The target was a WYL domain-containing protein from Halobacillus, or possibly a single domain of it.

Target sequence: MDGLFARSLDKNEKLVVIYMDSRGEVSQRSIRVMDIRGEDILVHCFAREKVRTLKKDRILSVFPASAVKRRRSAAME

Starting minibinder: SDEQEAVIEQILAFADRMKGKPGFNPKTKEIVESLARQYRRLKRRGGGSEEEMQKVFNKLVKIYILTAELVARAKLNQ

In silico complex, binder last:
């Protein structure tokens, strides 16, 4: 996982993550890493167009957006 | 219920199969196991905990559905 975060920071690559927030709510998010600070990562969240701090331990799964099959041809996202 | 226990076992098996795979956080297996233990504790105590049990179950299912879908979408691009 850390390699994907470092690559996103270095090359501006978009990631897709499954994230559990502090309230226990689970969601899929598209992000770009802006900074890495140990357990925390500063990200741009595309759906909200806002910068957020995520905790690495709460990222349940992560893949490069380029590696994930898009569903736009079947439904609007 | 017995149906929910069977679903939880399926989710635990999924998390175990995904252990060590790229893109899957090792913490995810720990979280799934912790939630499964919480569900079982609530079930053993009984009486008045059904809403809490359902919330824990729904969280397990959501973790499973979202992570399994993402993994499947990533594999389709490979």
């Amino acid at each position: 996982m850390d390699g994907l975060f470092a690559r996103s920071l270095d090359k501006n690559e978009k990631l897709v993550v499954i994230y559990m927030d502090s309230r226990g709510e689970v969601s899929q998010r598209s992000i770009r890493v802006m900074d890495i600070r140990g357990e925390d990562i500063l990200v741009h969240c595309f759906a909200r167009e806002k910068v957020r701090t995520l905790k690495k331990d709460r990222i349940l799964s992560v893949f490069p957006a380029s590696a994930v099959k898009r569903r736009r041809s079947a439904a609007m996202e | 219920s017995d149906e929910q226990e069977a679903v939880i076992e399926q989710i635990l098996a999924f998390a175990d199969r995904m252990k060590g795979k790229p893109g899957f956080n090792p913490k995810t297996k720990e979280i799934v196991e912790s939630l499964a233990r919480q569900y079982r504790r609530l079930k053993r105590r009984g009486g008045g905990s059904e809403e809490e049990m359902q919330k824990v179950f729904n969280k397990l299912v959501k973790i499973y559905i979202l992570t399994a879908e993402l993994v499947a979408r990533a594999k389709l691009n490979q």

The target's site centred on strands bearing Val16, Ile18, Met20, Val26, Leu60 and Phe63, flanked by Asp57 and the Ala67–Arg71 segment. All structures and binding effects here came from computation, not experiment. Each variant was compared with the template, the best design so far. Residues are the binder's unless assigned to the target.

## Variant 1: R73D/A74Q

Arg73, in helix 3, hydrogen-bonded to target Gln28 and touched target Val68 and Arg71, while Ala74 met target Phe63. R73D/A74Q was predicted to impair binding severely. No reliable pose emerged, so neither the charge reversal nor the added bulk could be singled out.

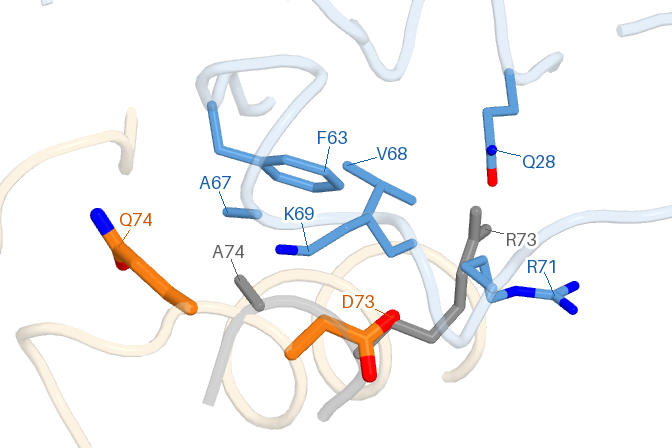
R73D/A74Q near target Gln28, Phe63 and Val68, with old side chains gray, new ones orange and target residues blue. Each close-up shows one of several predicted models, with close polar atoms joined by dashes; the text counts only contacts that most of the models share.

## Variant 2: I31S/T67Y

Ile31, in helix 2, rested against target Met20, and Thr67, in helix 3, against target Ile18. With I31S/T67Y, predicted affinity fell sharply. The complex could not be modelled confidently, though tyrosine may have been too large for its place against the strands.

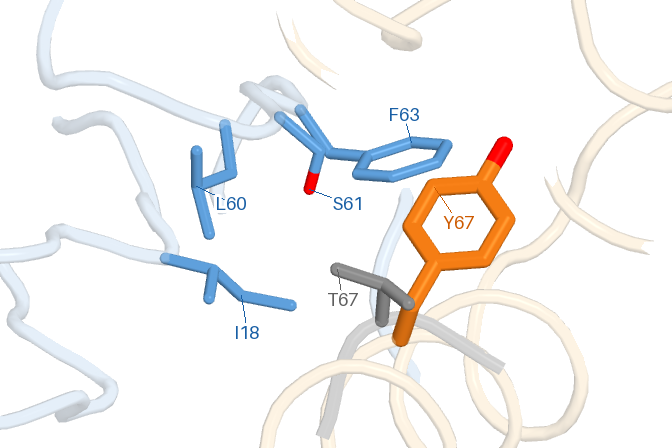
T67Y near target Ile18, Leu60, Ser61 and Phe63.

## Variant 3: F24D/N25L/I63M

Loop residue Phe24 grazed target Met1 and Leu60. Asn25 touched both and hydrogen-bonded to the target backbone at Lys56, Ile59 and Leu60. Ile63, in helix 3, contacted target Met20, Val26 and Leu60. F24D/N25L/I63M was predicted to be highly damaging. The pose was uncertain, but leucine's inability to form asparagine's side-chain hydrogen bonds offered one explanation.

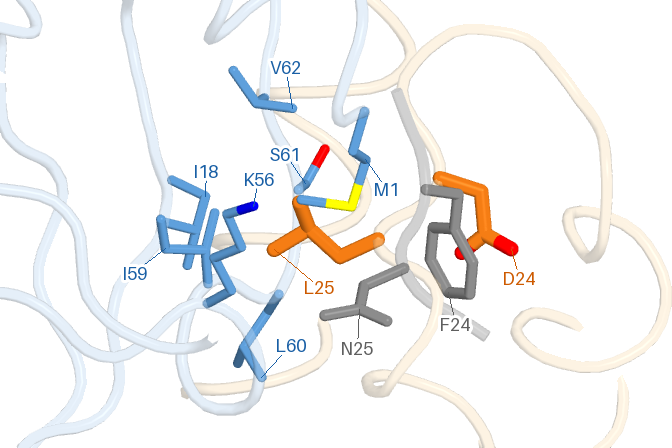
N25L and F24D, overlaid on the earlier pose, near target Met1, Lys56, Ile59 and Leu60.

## Variant 4: T28V/R73G

T28V/R73G replaced Thr28, which hydrogen-bonded to the backbone of target Leu60 from helix 2, and Arg73, the partner of target Gln28. The modelled interaction got weaker. Val28 still touched target Leu60 but lacked the bonding hydroxyl, and Gly73 only skimmed the target. Either loss could have mattered.

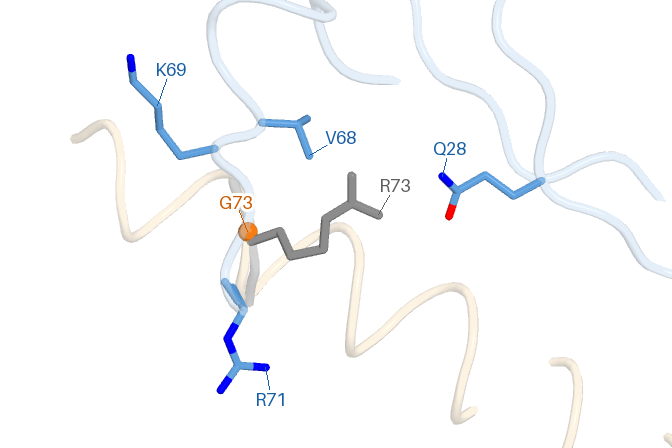
R73G near target Gln28, Val68, Lys69 and Arg71.

## Variant 5: E50R/T67V

Glu50, in helix 3, had no lasting target contact, whereas Thr67 lay against target Ile18. E50R/T67V was predicted to improve binding and became the template. Val67 kept that contact and, like Leu70, now reached target Ser61. Exchanging a hydroxyl for a methyl probably suited this nonpolar spot, although Arg50, still without contacts, might have contributed indirectly.

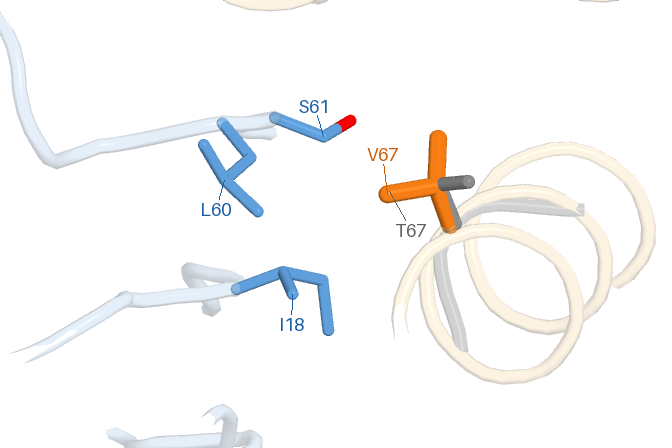
T67V near target Ile18, Leu60 and Ser61.

## Variant 6: N25F/I63M

N25F/I63M altered the hydrogen-bonding Asn25 together with Ile63, which now touched target Val26 and Leu60. Predicted affinity dropped steeply. Met63 preserved those contacts, while Phe25 met target Met1, Phe5, Ile59 and Val62 but formed no hydrogen bonds. Nonpolar contact apparently could not replace the polar anchor.

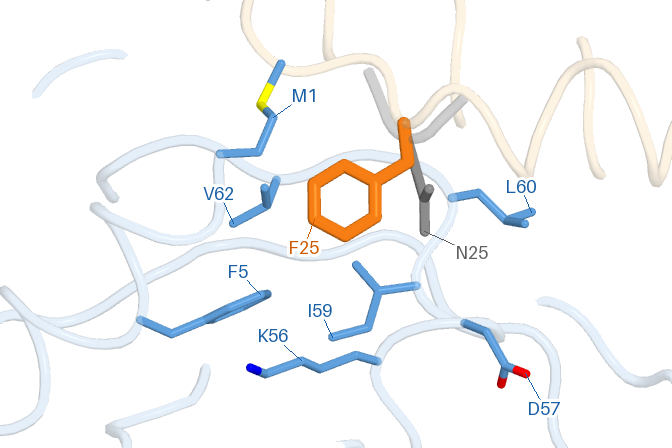
N25F near target Met1, Phe5, Ile59 and Val62.

## Variant 7: N25F/K27R/N77V

Besides Asn25, N25F/K27R/N77V changed Lys27, which leaned on target Asp57 from helix 2, and Asn77, which bonded to the backbone of target Ala67. The combination was predicted to impair binding. Arg27 gained a hydrogen bond to the backbone of target Asp57, but those lost at positions 25 and 77 probably outweighed it.

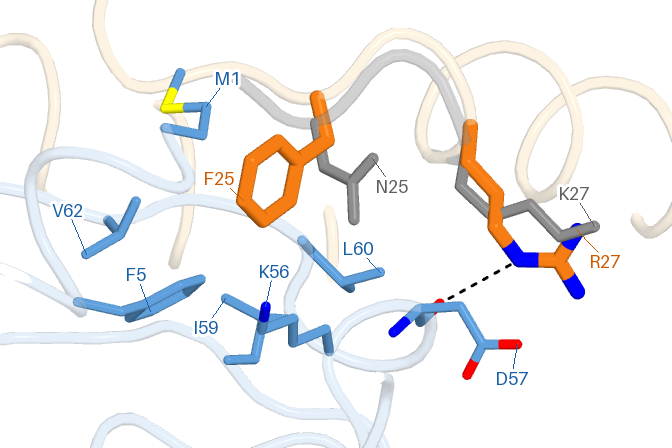
N25F and K27R near target Met1, Asp57, Ile59 and Leu60.

## Variant 8: K27S/K59R/V71R

Lys27 touched target Asp57, while in helix 3 Lys59 met target Gly24 and Val71 met target Phe63. Predicted affinity rose with K27S/K59R/V71R, which was carried forward. Ser27 and Arg59 added hydrogen bonds to the target backbone at Asp57 and Gly24, respectively. Arg71 stayed against target Phe63, joined by Leu76, although Asn77 left target Ala67. The new bonds plausibly helped, but no mutation was tested alone.

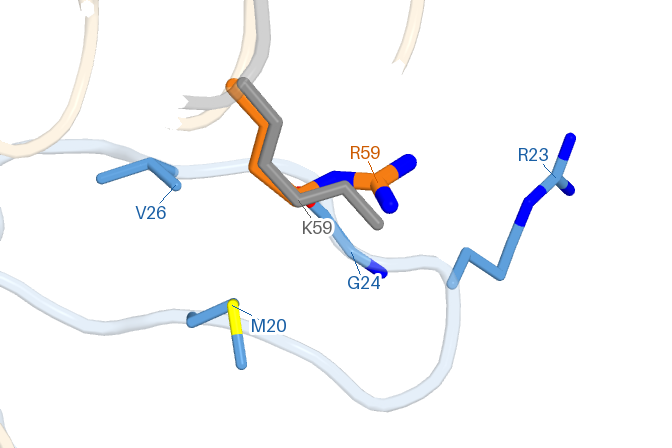
K59R near target Met20, Arg23, Gly24 and Val26.

## Variant 9: Q10R/K62R

Gln10, in helix 1, lay outside the interface, and Lys62, in helix 3, bonded to the backbone of target Val26. Q10R/K62R was predicted to be tolerated, without displacing the template. Arg10 made no steady contact, and Arg62 reproduced the bond, suggesting that either long, basic donor served.

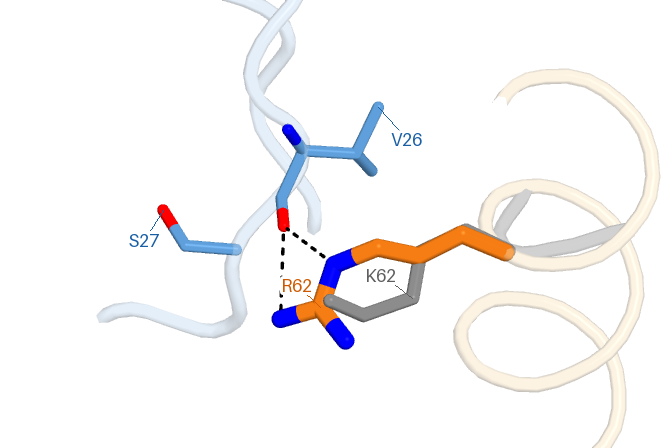
K62R near target Val26 and Ser27.

## Variant 10: I31T/M53A/L76A

Ile31 contacted target Met20, and Leu76, in the tail, contacted target Phe63; Met53 had no steady target partner. I31T/M53A/L76A left predicted affinity about level. Thr31 and Ala76 only brushed the target, implying that the original contacts contributed little.

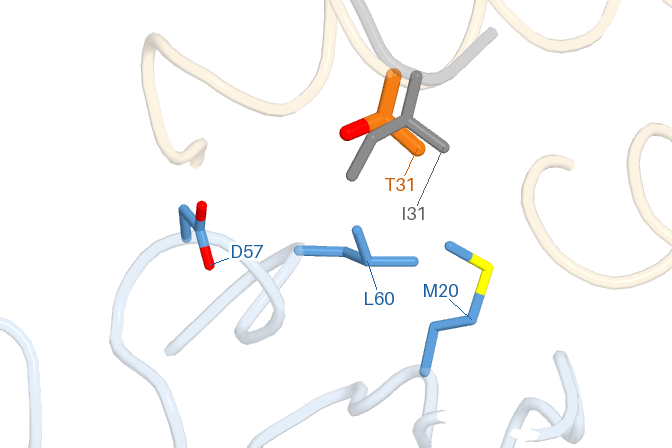
I31T near target Met20, Asp57 and Leu60.

## Variant 11: K19D/E52A/V56T

K19D/E52A/V56T changed a loop residue and two in helix 3, none in regular contact with the target. The modelled interaction was essentially unchanged, probably because the replacements also stayed off the interface.

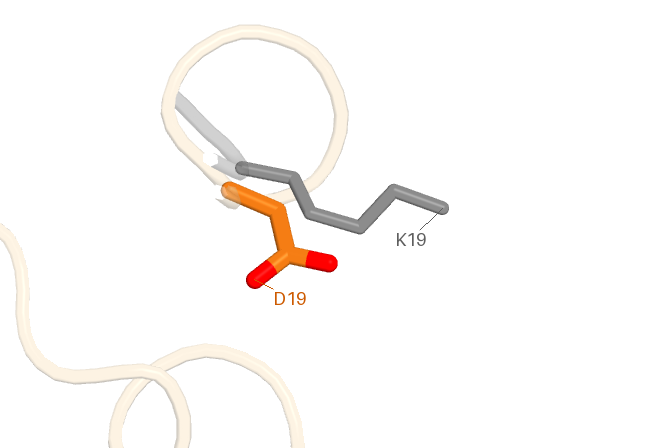
K19D, with no target residue close enough to be drawn.

## Variant 12: E3P/K62R

E3P/K62R paired a change at Glu3, outside the interface in helix 1, with replacement of Lys62, the partner of target Val26. Predicted binding held steady. Arg62 again kept the hydrogen bond. Asn77 regained target Ala67 as Leu76 left target Phe63, suggesting an adaptable tail.

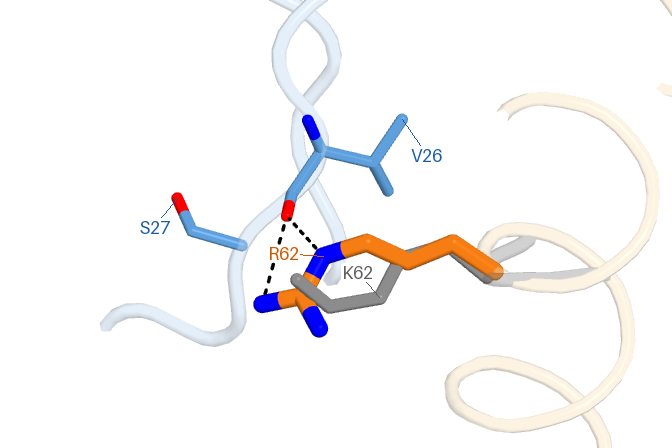
K62R near target Val26 and Ser27.

## Variant 13: E9R/E30R/S49A

Glu9, Glu30 and Ser49 all lacked persistent target contacts. E9R/E30R/S49A was predicted to be neutral. Arg30, in helix 2, approached target Asp57, but apparently too loosely for the opposite charges to help.

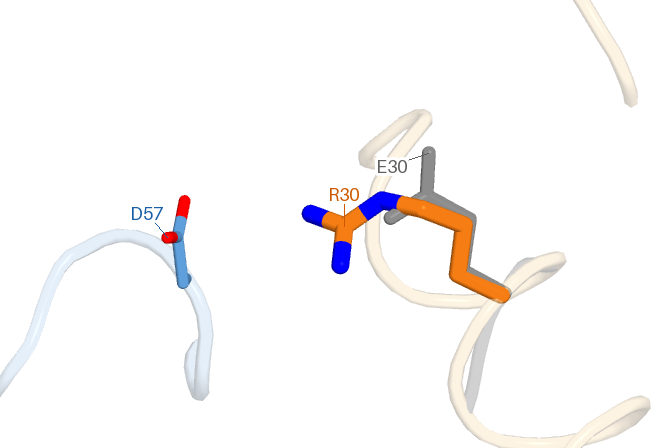
E30R near target Asp57.

## Variant 14: R59Y/K75L

Arg59 bonded to the backbone of target Gly24, and Lys75, in the tail, touched target Ala67 and shared a main-chain hydrogen bond with it. With R59Y/K75L, the modelled interaction got much weaker. Tyr59 merely grazed the target and Leu75 disengaged. The bonds from Ser27 and Arg73 to target Asp57 and Gln28 also vanished, suggesting a wider loosening.

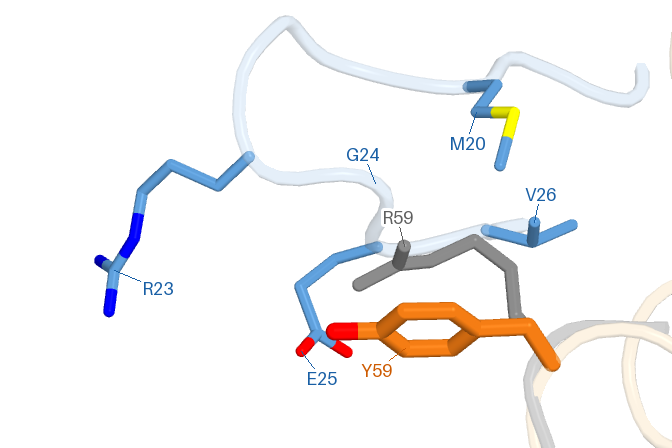
R59Y near target Arg23, Gly24 and Val26.

## Variant 15: N25A/R73Y/A74D

N25A/R73Y/A74D replaced the Asn25 anchor, Arg73 beside target Gln28 and Ala74 beside target Phe63. Predicted affinity fell heavily. Ala25 kept only its main-chain bond to target Leu60, Tyr73 retained contact without hydrogen bonds, and Asp74 lost target Phe63. A carboxylate probably suited that aromatic surface poorly, but all three mutations may have contributed.

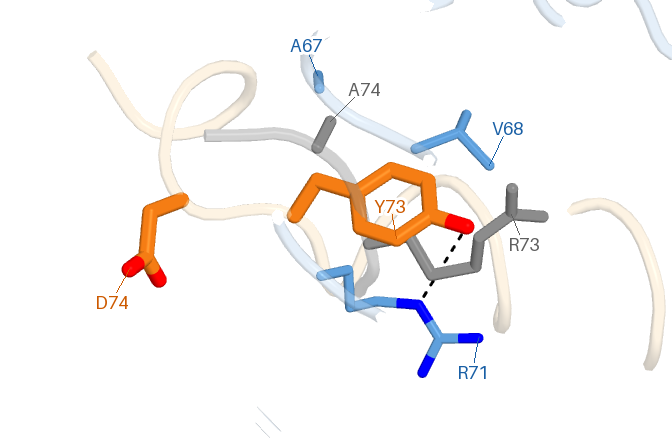
R73Y/A74D near target Ala67, Val68 and Arg71, with the old binder overlaid on the new pose.

## Variant 16: L66S/E69K/R73L

Along helix 3, Leu66 covered target Ile18, Val26 and Ser27, Glu69 lightly touched target Arg71, and Arg73 bonded to target Gln28 and Lys69. L66S/E69K/R73L was predicted to be damaging. Ser66 reached only target Ile18, Lys69 made no steady contact, and Leu73 touched only target Val68. Reduced nonpolar cover and missing hydrogen bonds were both likely causes.

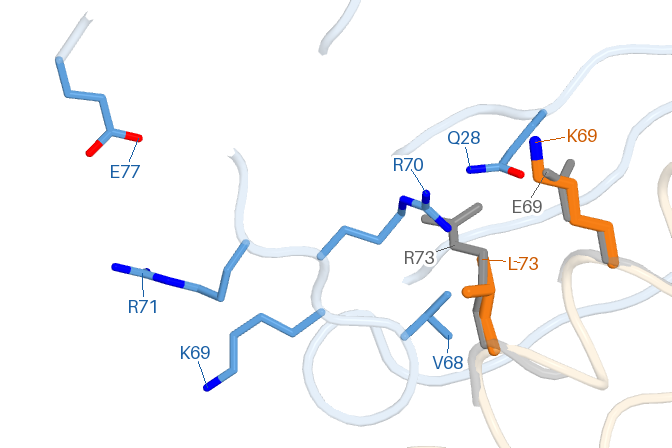
R73L and E69K near target Gln28, Val68 and Arg71.

## Variant 17: R59E/K75G

R59E/K75G changed the residues bonded to target Gly24 and Ala67. The modelled interaction weakened. Gly75 lost contact, and Glu59 sat loosely near target Gly24 and Glu25. Glutamate cannot donate arginine's hydrogen bond and may have been repelled by target Glu25, though glycine could also have loosened the tail.

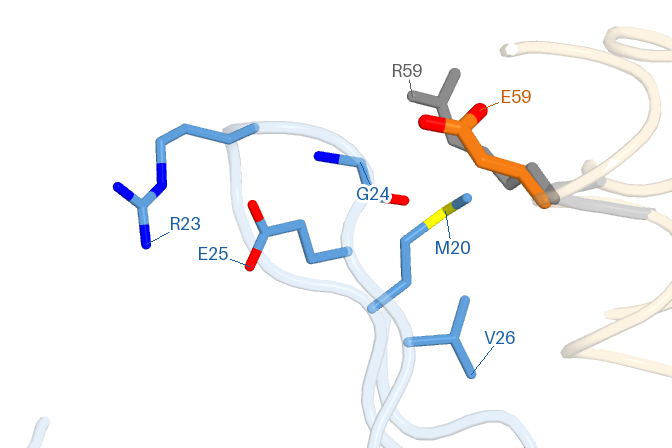
R59E near target Gly24, Glu25 and Val26.

## Variant 18: F24M/N25I/K75M

Phe24 skimmed target Leu60, Asn25 gripped the nearby target backbone, and Lys75 held target Ala67. F24M/N25I/K75M was predicted to impair binding. Met24 remained marginal and Met75 disengaged. Ile25 made nonpolar contacts and kept the main-chain bond to target Leu60, but losing the side-chain bonds to target Lys56 and Ile59 probably hurt.

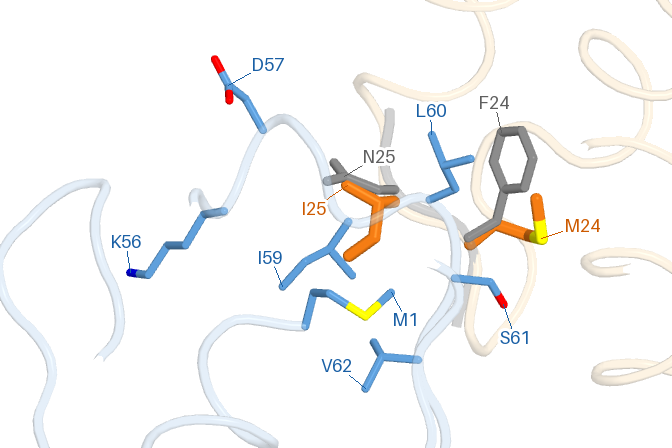
N25I and F24M near target Met1, Ile59, Leu60 and Val62.

## The final design

Variant 8 was the best overall. It carried K27S/E50R/K59R/T67V/V71R and was predicted to bind far better than the starting design, with a confidently modelled interface.

Final sequence: SDEQEAVIEQILAFADRMKGKPGFNPSTKEIVESLARQYRRLKRRGGGSREEMQKVFNRLVKIYILVAELRARAKLNQ

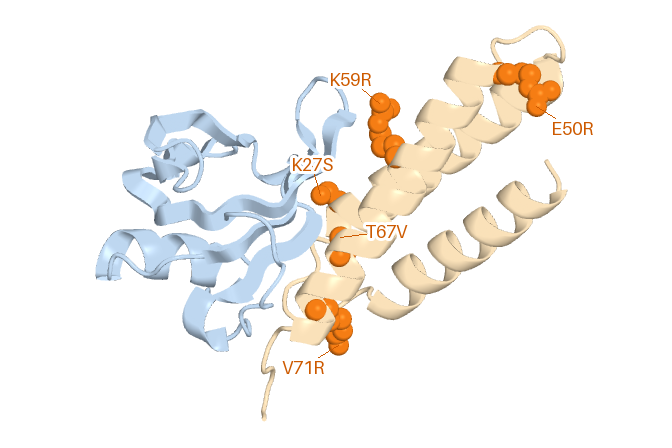
The final complex, with the target pale blue, the binder pale orange and side chains differing from the start as orange spheres.

The predictions favored a nonpolar core bordered by hydrogen bonds, mostly to the target's backbone. Ile63, Leu66, Val67 and Leu70 covered the strands around target Ile18, Val26 and Leu60, while Arg71 and a small Ala74 met target Phe63. The polar border comprised the Gly23 main chain, Asn25, Ser27 and Thr28 along the target's Lys56–Val62 stretch, Arg59 at target Gly24, lysine or arginine at position 62, Arg73 at target Gln28 and Lys75 at target Ala67. Positions 31 and 76 accepted smaller side chains.

Because mutations came in groups, individual preferences remained inferences. The predictions most consistently disfavored nonpolar replacements for Asn25 and the loss of Arg73 or Lys75. They also argued against tyrosine or glutamate at position 59, serine at 66, a bulky ring at 67 and larger polar side chains at 74.